Shaping a nanobody against a YlmC/YmxH family sporulation protein

The target is a YlmC/YmxH family sporulation protein from an Oscillospiraceae bacterium, possibly a single domain of it. The site is made mostly of strands and adjoining loops, and the binder is a 120-residue nanobody. Every structure here is a model, and every gain, loss or tie in binding is computed rather than measured.

Target sequence: MDTFLKMQKKEVINADDGTRLGYVSDIEIDTQSGSIKAIRIPSSTRAFNLFGKNEDHIIAWERIKKIGDDIILIN

Starting nanobody: QVQLQESGGGLVQAGGSLRLSCAASGSTSGIKSTGWYRQAPGKQRELLASIIRSGRTDYADSVKDRFTISRDNAKNTVYLQINSLKPEDTAVYYCNSFYIDDLGNAELYWGQGTQVTVSS

Structure prediction before any mutation:
């Protein structure tokens, strides 16, 4: 069982190339179903600042391959 | 498995520079990326820079104009050049390797850290 606070301590990493996307800052919930639809990572993470924007990056839940103790793997 | 050894830290005056080294040994062929982090007392560890296998680099906004990550594949060593140092850069600096084995299992390996102290 993970909690939102525990999720915030995990680093999100792309499993294909090892890109370090940053730490979870928020989650998006579909309030009609109660399902988590995405995780959000702050735009201040260098990997997402290539476009010069200060928008959170939204990663769809289905892109998550594995949630470990210290890491969230996506592709 | 992978072992990481940081070196190059020390005491330096404000405005100075250091080159930190992260030497990897063991089964290094599975390393997908290496990142440099720092942690000051009472603060959370923060990612500063990373380099992936293809050579693409990424930097935190706070350091992008002063820090440079690079890699020497022949030596299995990743460097962090840290320039124009300020007292607020004082921290323990760590390297971390993201590793994937032949079965697809992902692991993070941490070095022991190297202390950087910047005096005014």
């Amino acid at each position: 069982m993970d909690t939102f606070l525990k999720m915030q301590k995990k680093e999100v990493i792309n499993a294909d190339d090892g890109t370090r996307l940053g730490y979870v800052s928020d989650i998006e919930i579909d309030t009609q179903s109660g399902s988590i639809k995405a995780i959000r990572i702050p735009s201040s993470t260098r990997a997402f600042n290539l476009f010069g924007k200060n928008e959170d990056h939204i990663i769809a839940w289905e892109r998550i391959k594995k949630i470990g103790d210290d890491i969230i793997l996506i592709n | 498995q992978v072992q990481l050894q940081e070196s190059g830290g020390g005491l330096v005056q404000a405005g100075g520079s250091l080159r930190l080294s992260c030497a990897a040994s063991g089964s290094t062929s599975g390393i997908k990326s290496t990142g440099w982090y720092r942690q000051a007392p009472g603060k959370q560890r923060e990612l500063l820079a990373s380099i992936i296998r293809s050579g693409r680099t990424d930097y935190a906004d706070s350091v992008k104009d002063r820090f440079t990550i690079s890699r020497d594949n022949a030596k299995n060593t990743v460097y962090l050049q840290i320039n124009s140092l300020k007292p607020e850069d004082t921290a323990v600096y760590y390297c971390n390797s993201f590793y994937i084995d032949d079965l697809g299992n992902a692991e993070l390996y941490w070095g022991q850290g190297t202390q950087v102290t910047v005096s005014s």

Numbering runs sequentially along each chain, without an antibody scheme. At the start, the binder's Ser33, Tyr37 and Asn96 hydrogen-bond to the target's Arg20, and Ser33 also bonds to the backbone of target Gly18. The binder's CDR3 lies over a hydrophobic patch formed by Ile13, Ala15, Ile71 and Leu73. All mutations are in the binder, and each step is built on and compared with the current lead, initially this design.

The first step, Phe98Val in CDR3, leaves predicted binding about the same. The phenylalanine covers the target's Ile13, Ala15, Gly18, Ile71 and Leu73, whereas valine keeps only Ile13. The ring's broad coverage apparently adds little in this setting. The starting design remains the current lead.

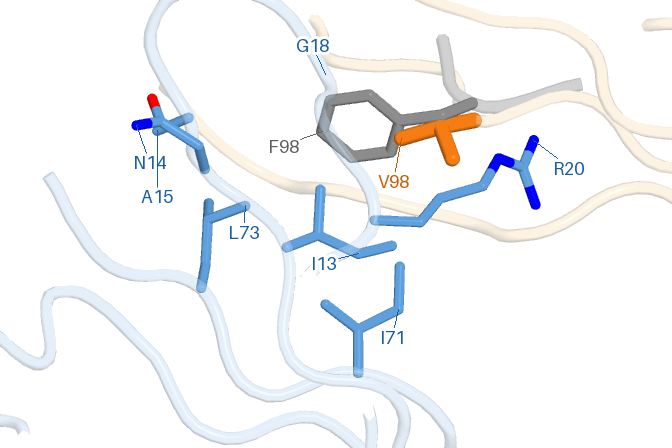
Phe98Val beside target Ile13, Ala15, Ile71 and Leu73, with the old side chain gray, the new one orange and target residues blue. In every panel, a dashed line is a polar contact in that particular model; the text counts only contacts that most of the models share.

Ile52Tyr in CDR2 with Phe98His gives a far poorer predicted binder. Ile52 only grazes the target's Asp17 to Thr19, Phe98 sits on the hydrophobic patch, and the variant cannot be placed reliably. A polar imidazole may suit the patch badly, or tyrosine may crowd the loop, but the two effects cannot be separated.

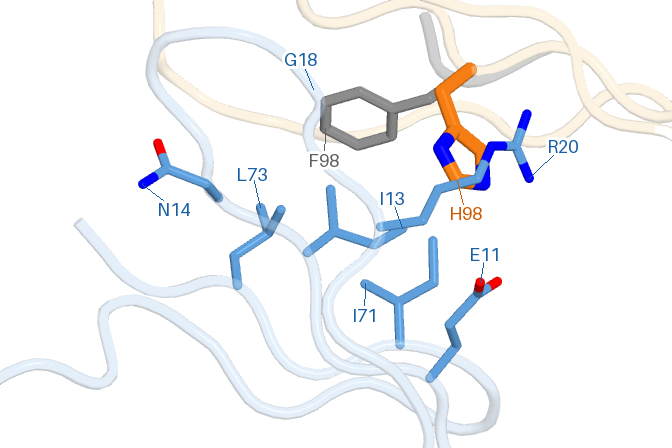
Phe98His with target Ile13, Gly18, Ile71 and Leu73.

With Tyr59Leu in CDR2, the design is neither a better nor a poorer predicted binder. Tyrosine skims the target's Arg46 and leucine skims Phe48, so the position looks peripheral. Binder Asn96 loses a backbone hydrogen bond to Arg20 at no evident cost. The current lead is unchanged.

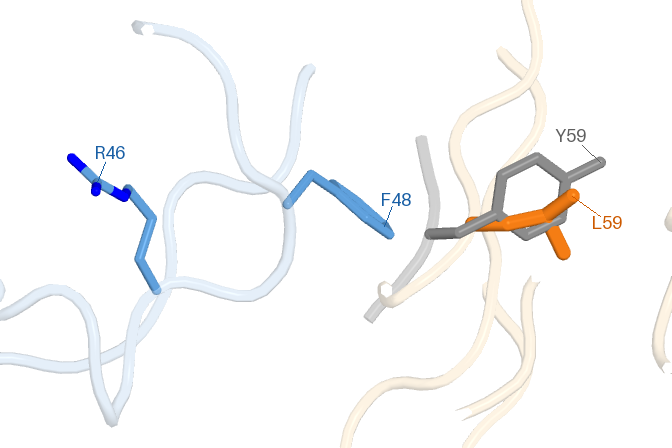
Tyr59Leu near target Arg46 and Phe48.

Leu108Tyr, in CDR3, makes a better predicted binder. Leucine rests only against the target's Ile71, while tyrosine also reaches Ile13 and Asp70 and hydrogen-bonds to Glu11. A ring tipped with a hydroxyl plausibly suits this spot, where hydrophobic surface meets acidic side chains. This variant becomes the current lead.

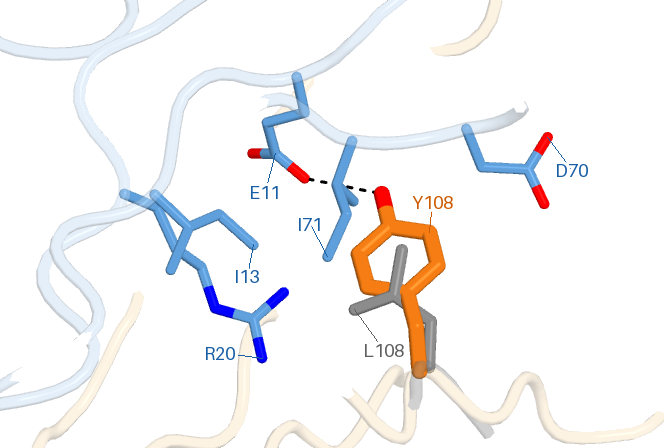
Leu108Tyr among target Glu11, Ile13, Asp70 and Ile71.

Next comes Ile100Gln, also in CDR3, and the result is a poorer predicted binder. Isoleucine lies against the target's Ala15, whereas glutamine only brushes Ala15, Lys65 and Leu73. Binder Lys32 also moves its hydrogen bond from the backbone of Asp16 to that of Ala15. Here the amide seems to give up a hydrophobic contact without finding a polar partner, and Ile100 stays.

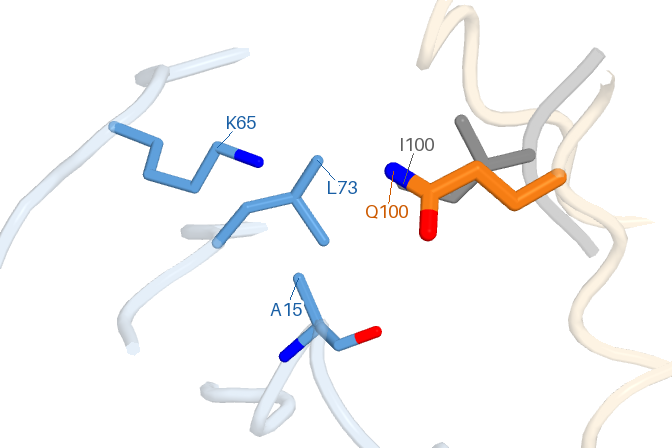
Ile100Gln with target Ala15, Lys65 and Leu73.

Combining Phe98Val, Ile100Gln and Glu107Asp yields a better predicted binder. Val98 contacts the target's Ile13, Ala15 and Leu73, giving up Gly18 and Ile71. Gln100 now holds on to Ala15 and hydrogen-bonds to Asp16, and Asp107 forms a salt bridge with Lys66 where glutamate had no steady partner. Binder Arg45 pairs with target Asp70 and binder Gly104 makes a backbone hydrogen bond to Lys65, though binder Arg56 loses its salt bridge to Asp17.

Neither Val98 nor Gln100 helped alone, so CDR3 may be settling differently as a unit, and this step credits no single mutation. All three pass into the current lead.

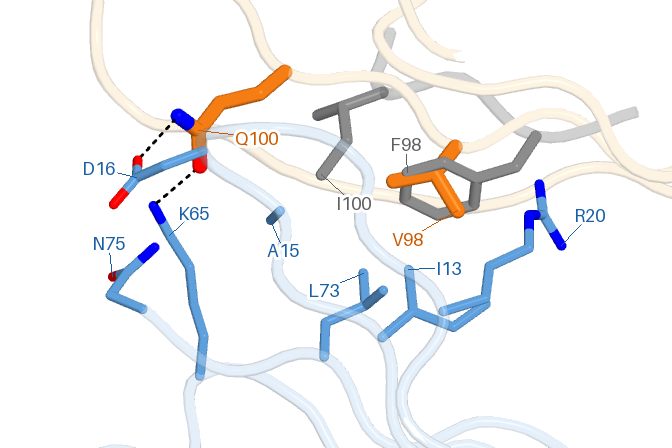
Phe98Val and Ile100Gln with target Ile13, Ala15, Asp16 and Leu73.

Ser33Gln in CDR1 produces a poorer predicted binder. Serine hydrogen-bonds to both the Gly18 backbone and Arg20 of the target. Glutamine keeps the Gly18 bond but merely leans on Arg20, and binder Tyr37 loses its own bond to that arginine. The longer side chain probably disturbs a closely fitted polar network, so Ser33 is retained.

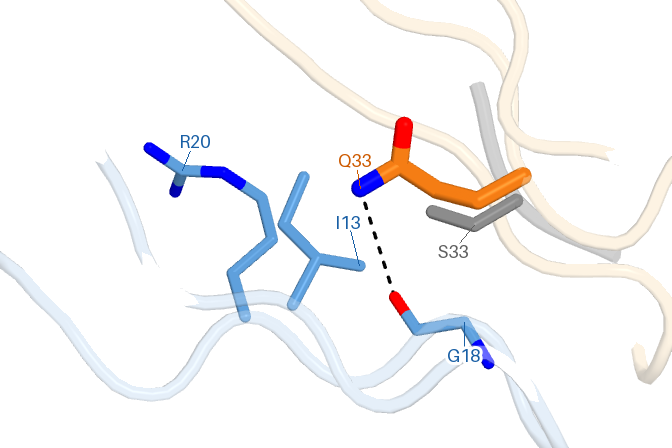
Ser33Gln beside target Gly18 and Arg20.

The CDR2 pair Ser50Leu and Arg56Phe is a poorer predicted binder than the current lead. Leu50 makes firmer contact with the target's Phe48 than serine did, but Phe56 finds no lasting partner where arginine hydrogen-bonded to Thr19. Binder Ser33 and Asn96 also lose backbone bonds to Arg20. The added hydrophobic contact apparently fails to repay the polar losses.

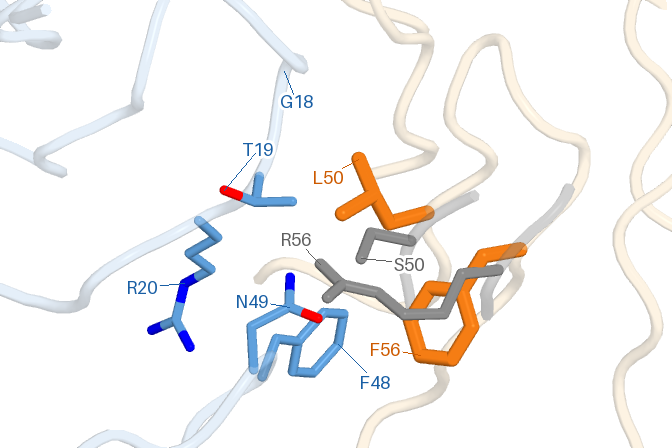
Ser50Leu and Arg56Phe near target Thr19, Arg20 and Phe48.

Ala106Leu and Asp107Glu together make a much poorer predicted binder. Position 106 moves from the target's Lys65 to Ala15 and Leu73, while Glu107 preserves the salt bridge to Lys66. Binder Gln100 loses Ala15 and Asp16, and Gly104 loses its bond to Lys65. Leucine may be taking the space Gln100 needs, although the longer acid could also shift the loop.

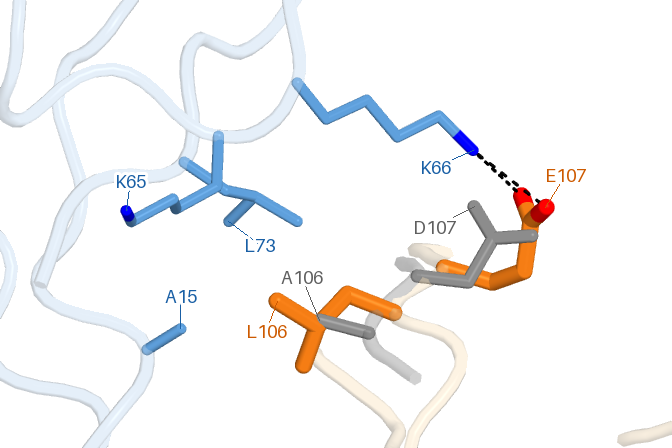
Ala106Leu and Asp107Glu with target Ala15, Lys65, Lys66 and Leu73.

Introducing Lys32Thr and Ser33Ala in CDR1, along with Ala106Gly, leaves a far poorer predicted binder. In the current lead, Lys32 skirts the target's Ala15 to Gly18, Ser33 bonds to Gly18 and Arg20, and Ala106 rests on Lys65. The variant has no trustworthy binding pose. Loss of the serine hydroxyl is a plausible cause, but is not tested alone.

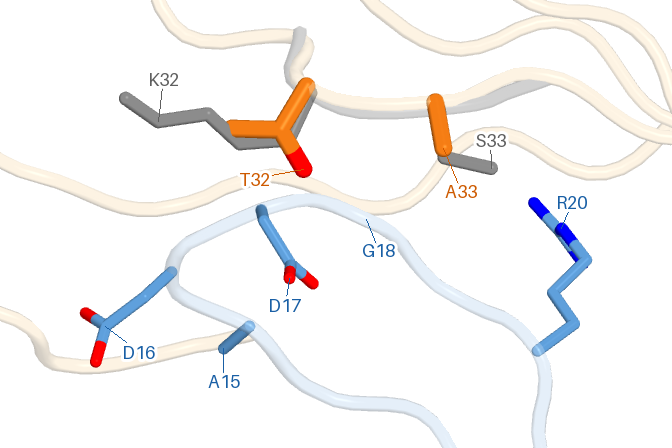
Ser33Ala and Lys32Thr laid onto the earlier design's pose, near target Asp16, Gly18 and Arg20.

Val98Phe restores the original ring, and the design is a far poorer predicted binder. Phenylalanine keeps valine's target partners and adds Gly18 and Ile71, yet binder Gln100 comes off Ala15 and Arg45 loses its salt bridge to Asp70. The two side chains tied in the starting design, so the preference depends on context. The ring probably interferes with the arrangement of the remodelled CDR3. Val98 stays.

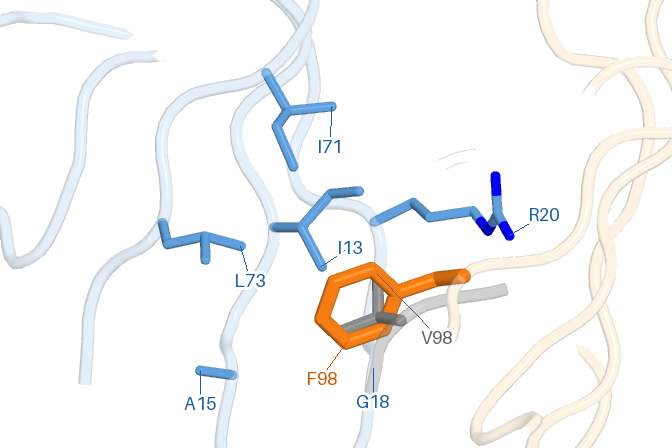
Val98Phe against target Ile13, Ala15, Gly18, Ile71 and Leu73.

A much poorer predicted binder comes from Ser33Tyr, Ile52Asp and Ala106Leu. Tyr33 lies over the target's Ala15 and Gly18 without serine's hydrogen bonds, Asp52 drops isoleucine's contact with Gly18, and Leu106 adds Ala15 to its Lys65 contact. The nanobody shifts, and its Tyr37 leaves Glu11. Bulk at 33 or 106 could be responsible, as could an acid placed near the target's Asp17.

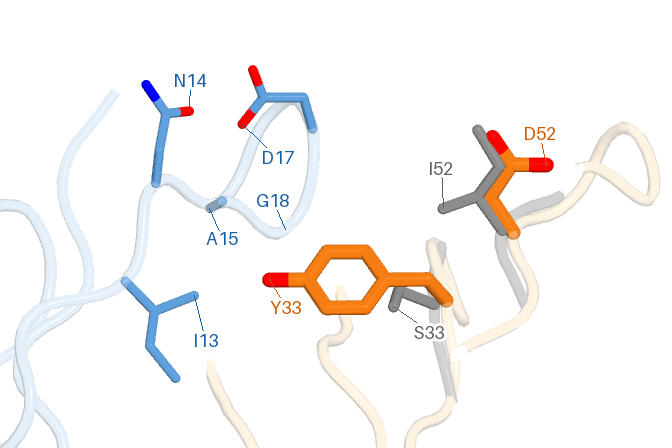
Ser33Tyr and Ile52Asp near target Ala15, Asp17 and Gly18, with the old binder laid onto the new pose.

Reverting with Tyr108Leu gives a far poorer predicted binder. In the current lead, tyrosine lies against the target's Gly68, Ile71 and Leu73 and hydrogen-bonds to Asp70 and the Asp69 backbone. With leucine, no dependable pose emerges. The starting design tolerated leucine, so the remodelled interface seems to rely more heavily on the tyrosine's reach and hydroxyl.

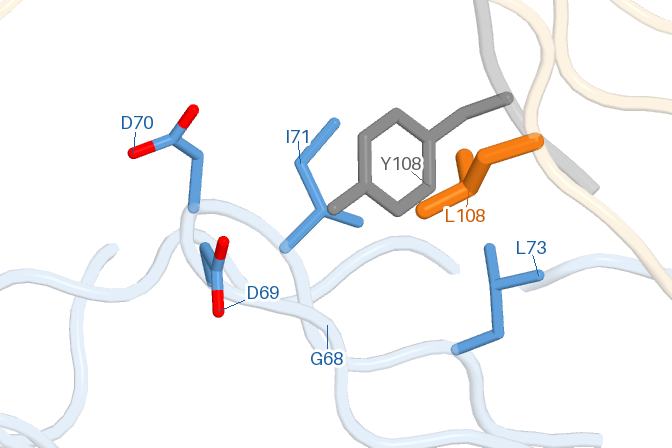
Tyr108Leu with target Gly68, Asp69, Asp70, Ile71 and Leu73.

Ser33Gly, paired with Asp58Ser in CDR2, is a poorer predicted binder. Glycine stays only loosely near the target's Gly18 and Arg20, without serine's hydrogen bonds, and Ser58 loses the contact aspartate made with Phe48. Binder Lys32 settles against Asp16 and Asp17, apparently without making up the difference. Either truncation could account for the decline.

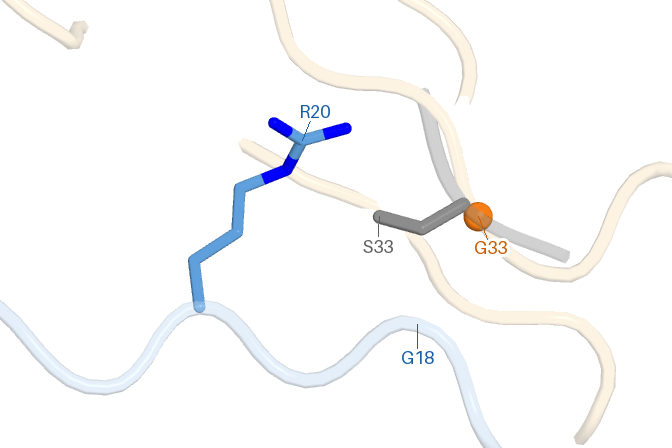
Ser33Gly next to target Gly18 and Arg20.

With Gly35Glu in CDR1 and Asp58Val, the nanobody is a far poorer predicted binder. Glu35 makes a salt bridge to the target's Arg20, which glycine hardly reached, and Val58 adds Ala47 to the Phe48 contact. But the pose moves, binder Ser33 loses its backbone bond to Arg20, and Tyr37 lets go of Glu11. The new salt bridge may come at the expense of the existing network.

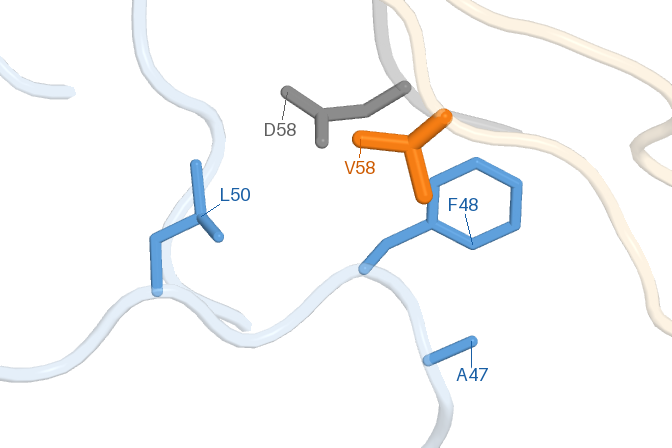
Asp58Val near target Ala47, Phe48 and Leu50.

Gly104Thr, Asp107Gln and Tyr108Arg, all in CDR3, add up to a much poorer predicted binder. Thr104 lacks glycine's backbone bond to the target's Lys65, and neutral Gln107 gives up the Lys66 salt bridge. Arg108 pairs with Glu11 and Asp70 but sits close to the like-charged Arg20, and it loses tyrosine's contacts with Gly68 and Leu73. Lost anchors and repulsion may both contribute, and the current lead stands.

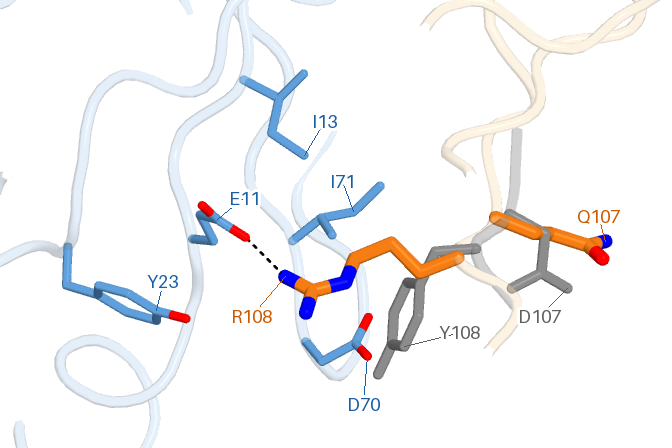
Tyr108Arg and Asp107Gln near target Glu11, Asp70 and Ile71, with the old binder laid onto the new pose.

Ile52His with Asp102Glu in CDR3 is a better predicted binder. Isoleucine rested against the target's Gly18, whereas histidine hydrogen-bonds to the Asp17 backbone and lies against Thr19. Binder Lys32 and Trp110 also gain contacts, with Asp16 and Ile71 respectively. Neither acid at 102 engages the target steadily, so histidine is the likelier contributor, though it is not isolated. Both mutations are kept.

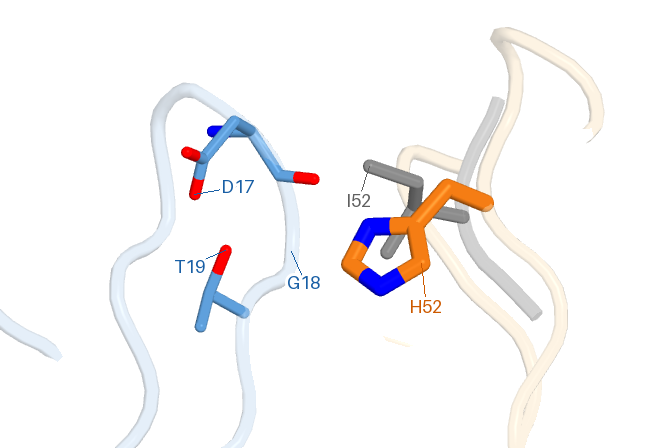
Ile52His beside target Asp17, Gly18 and Thr19.

That variant is the best of the run, a far better predicted binder than the start, with a confidently modelled interface. It carries Ile52His, Phe98Val, Ile100Gln, Asp102Glu, Glu107Asp and Leu108Tyr.

Final nanobody: QVQLQESGGGLVQAGGSLRLSCAASGSTSGIKSTGWYRQAPGKQRELLASIHRSGRTDYADSVKDRFTISRDNAKNTVYLQINSLKPEDTAVYYCNSVYQDELGNADYYWGQGTQVTVSS

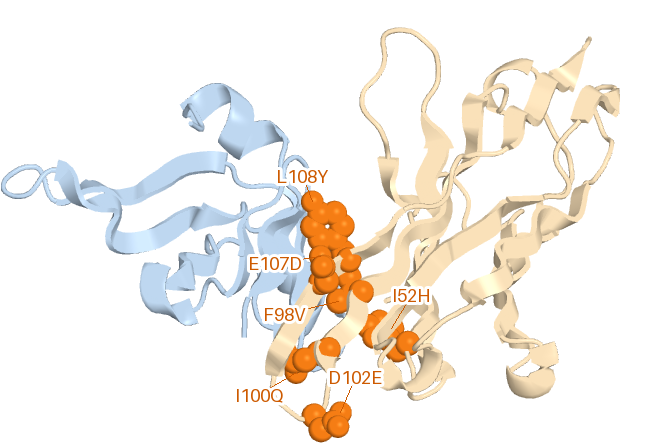
The whole final complex, with the target pale blue, the binder pale orange and side chains that differ from the start as orange spheres.

Against this target, the predictions favor a close polar fit around its Gly18 and Arg20. That means a small hydroxyl-bearing serine at binder position 33, supported by Tyr37 and Asn96. Along the target's Asp17 to Thr19 they favor hydrogen-bonding side chains, here His52 and Arg56.

Over the hydrophobic patch, the best-supported choices are tyrosine at 108, spanning nonpolar surface and the acidic rim, and a compact valine at 98 once the rest of CDR3 is remodelled. In that setting, Gln100 reaches the target's Asp16 and Asp107 pairs with Lys66, while Gly104 and Ala106 sit against Lys65, though these positions are supported only in combination.

The predictions argue against glutamine at 33, leucine at 108 and a return to phenylalanine at 98. More tentatively, they disfavor extra bulk at 106 and new charges crowded near the target's Arg20. An added contact is expected to help little here if it displaces the neighbors already holding the site.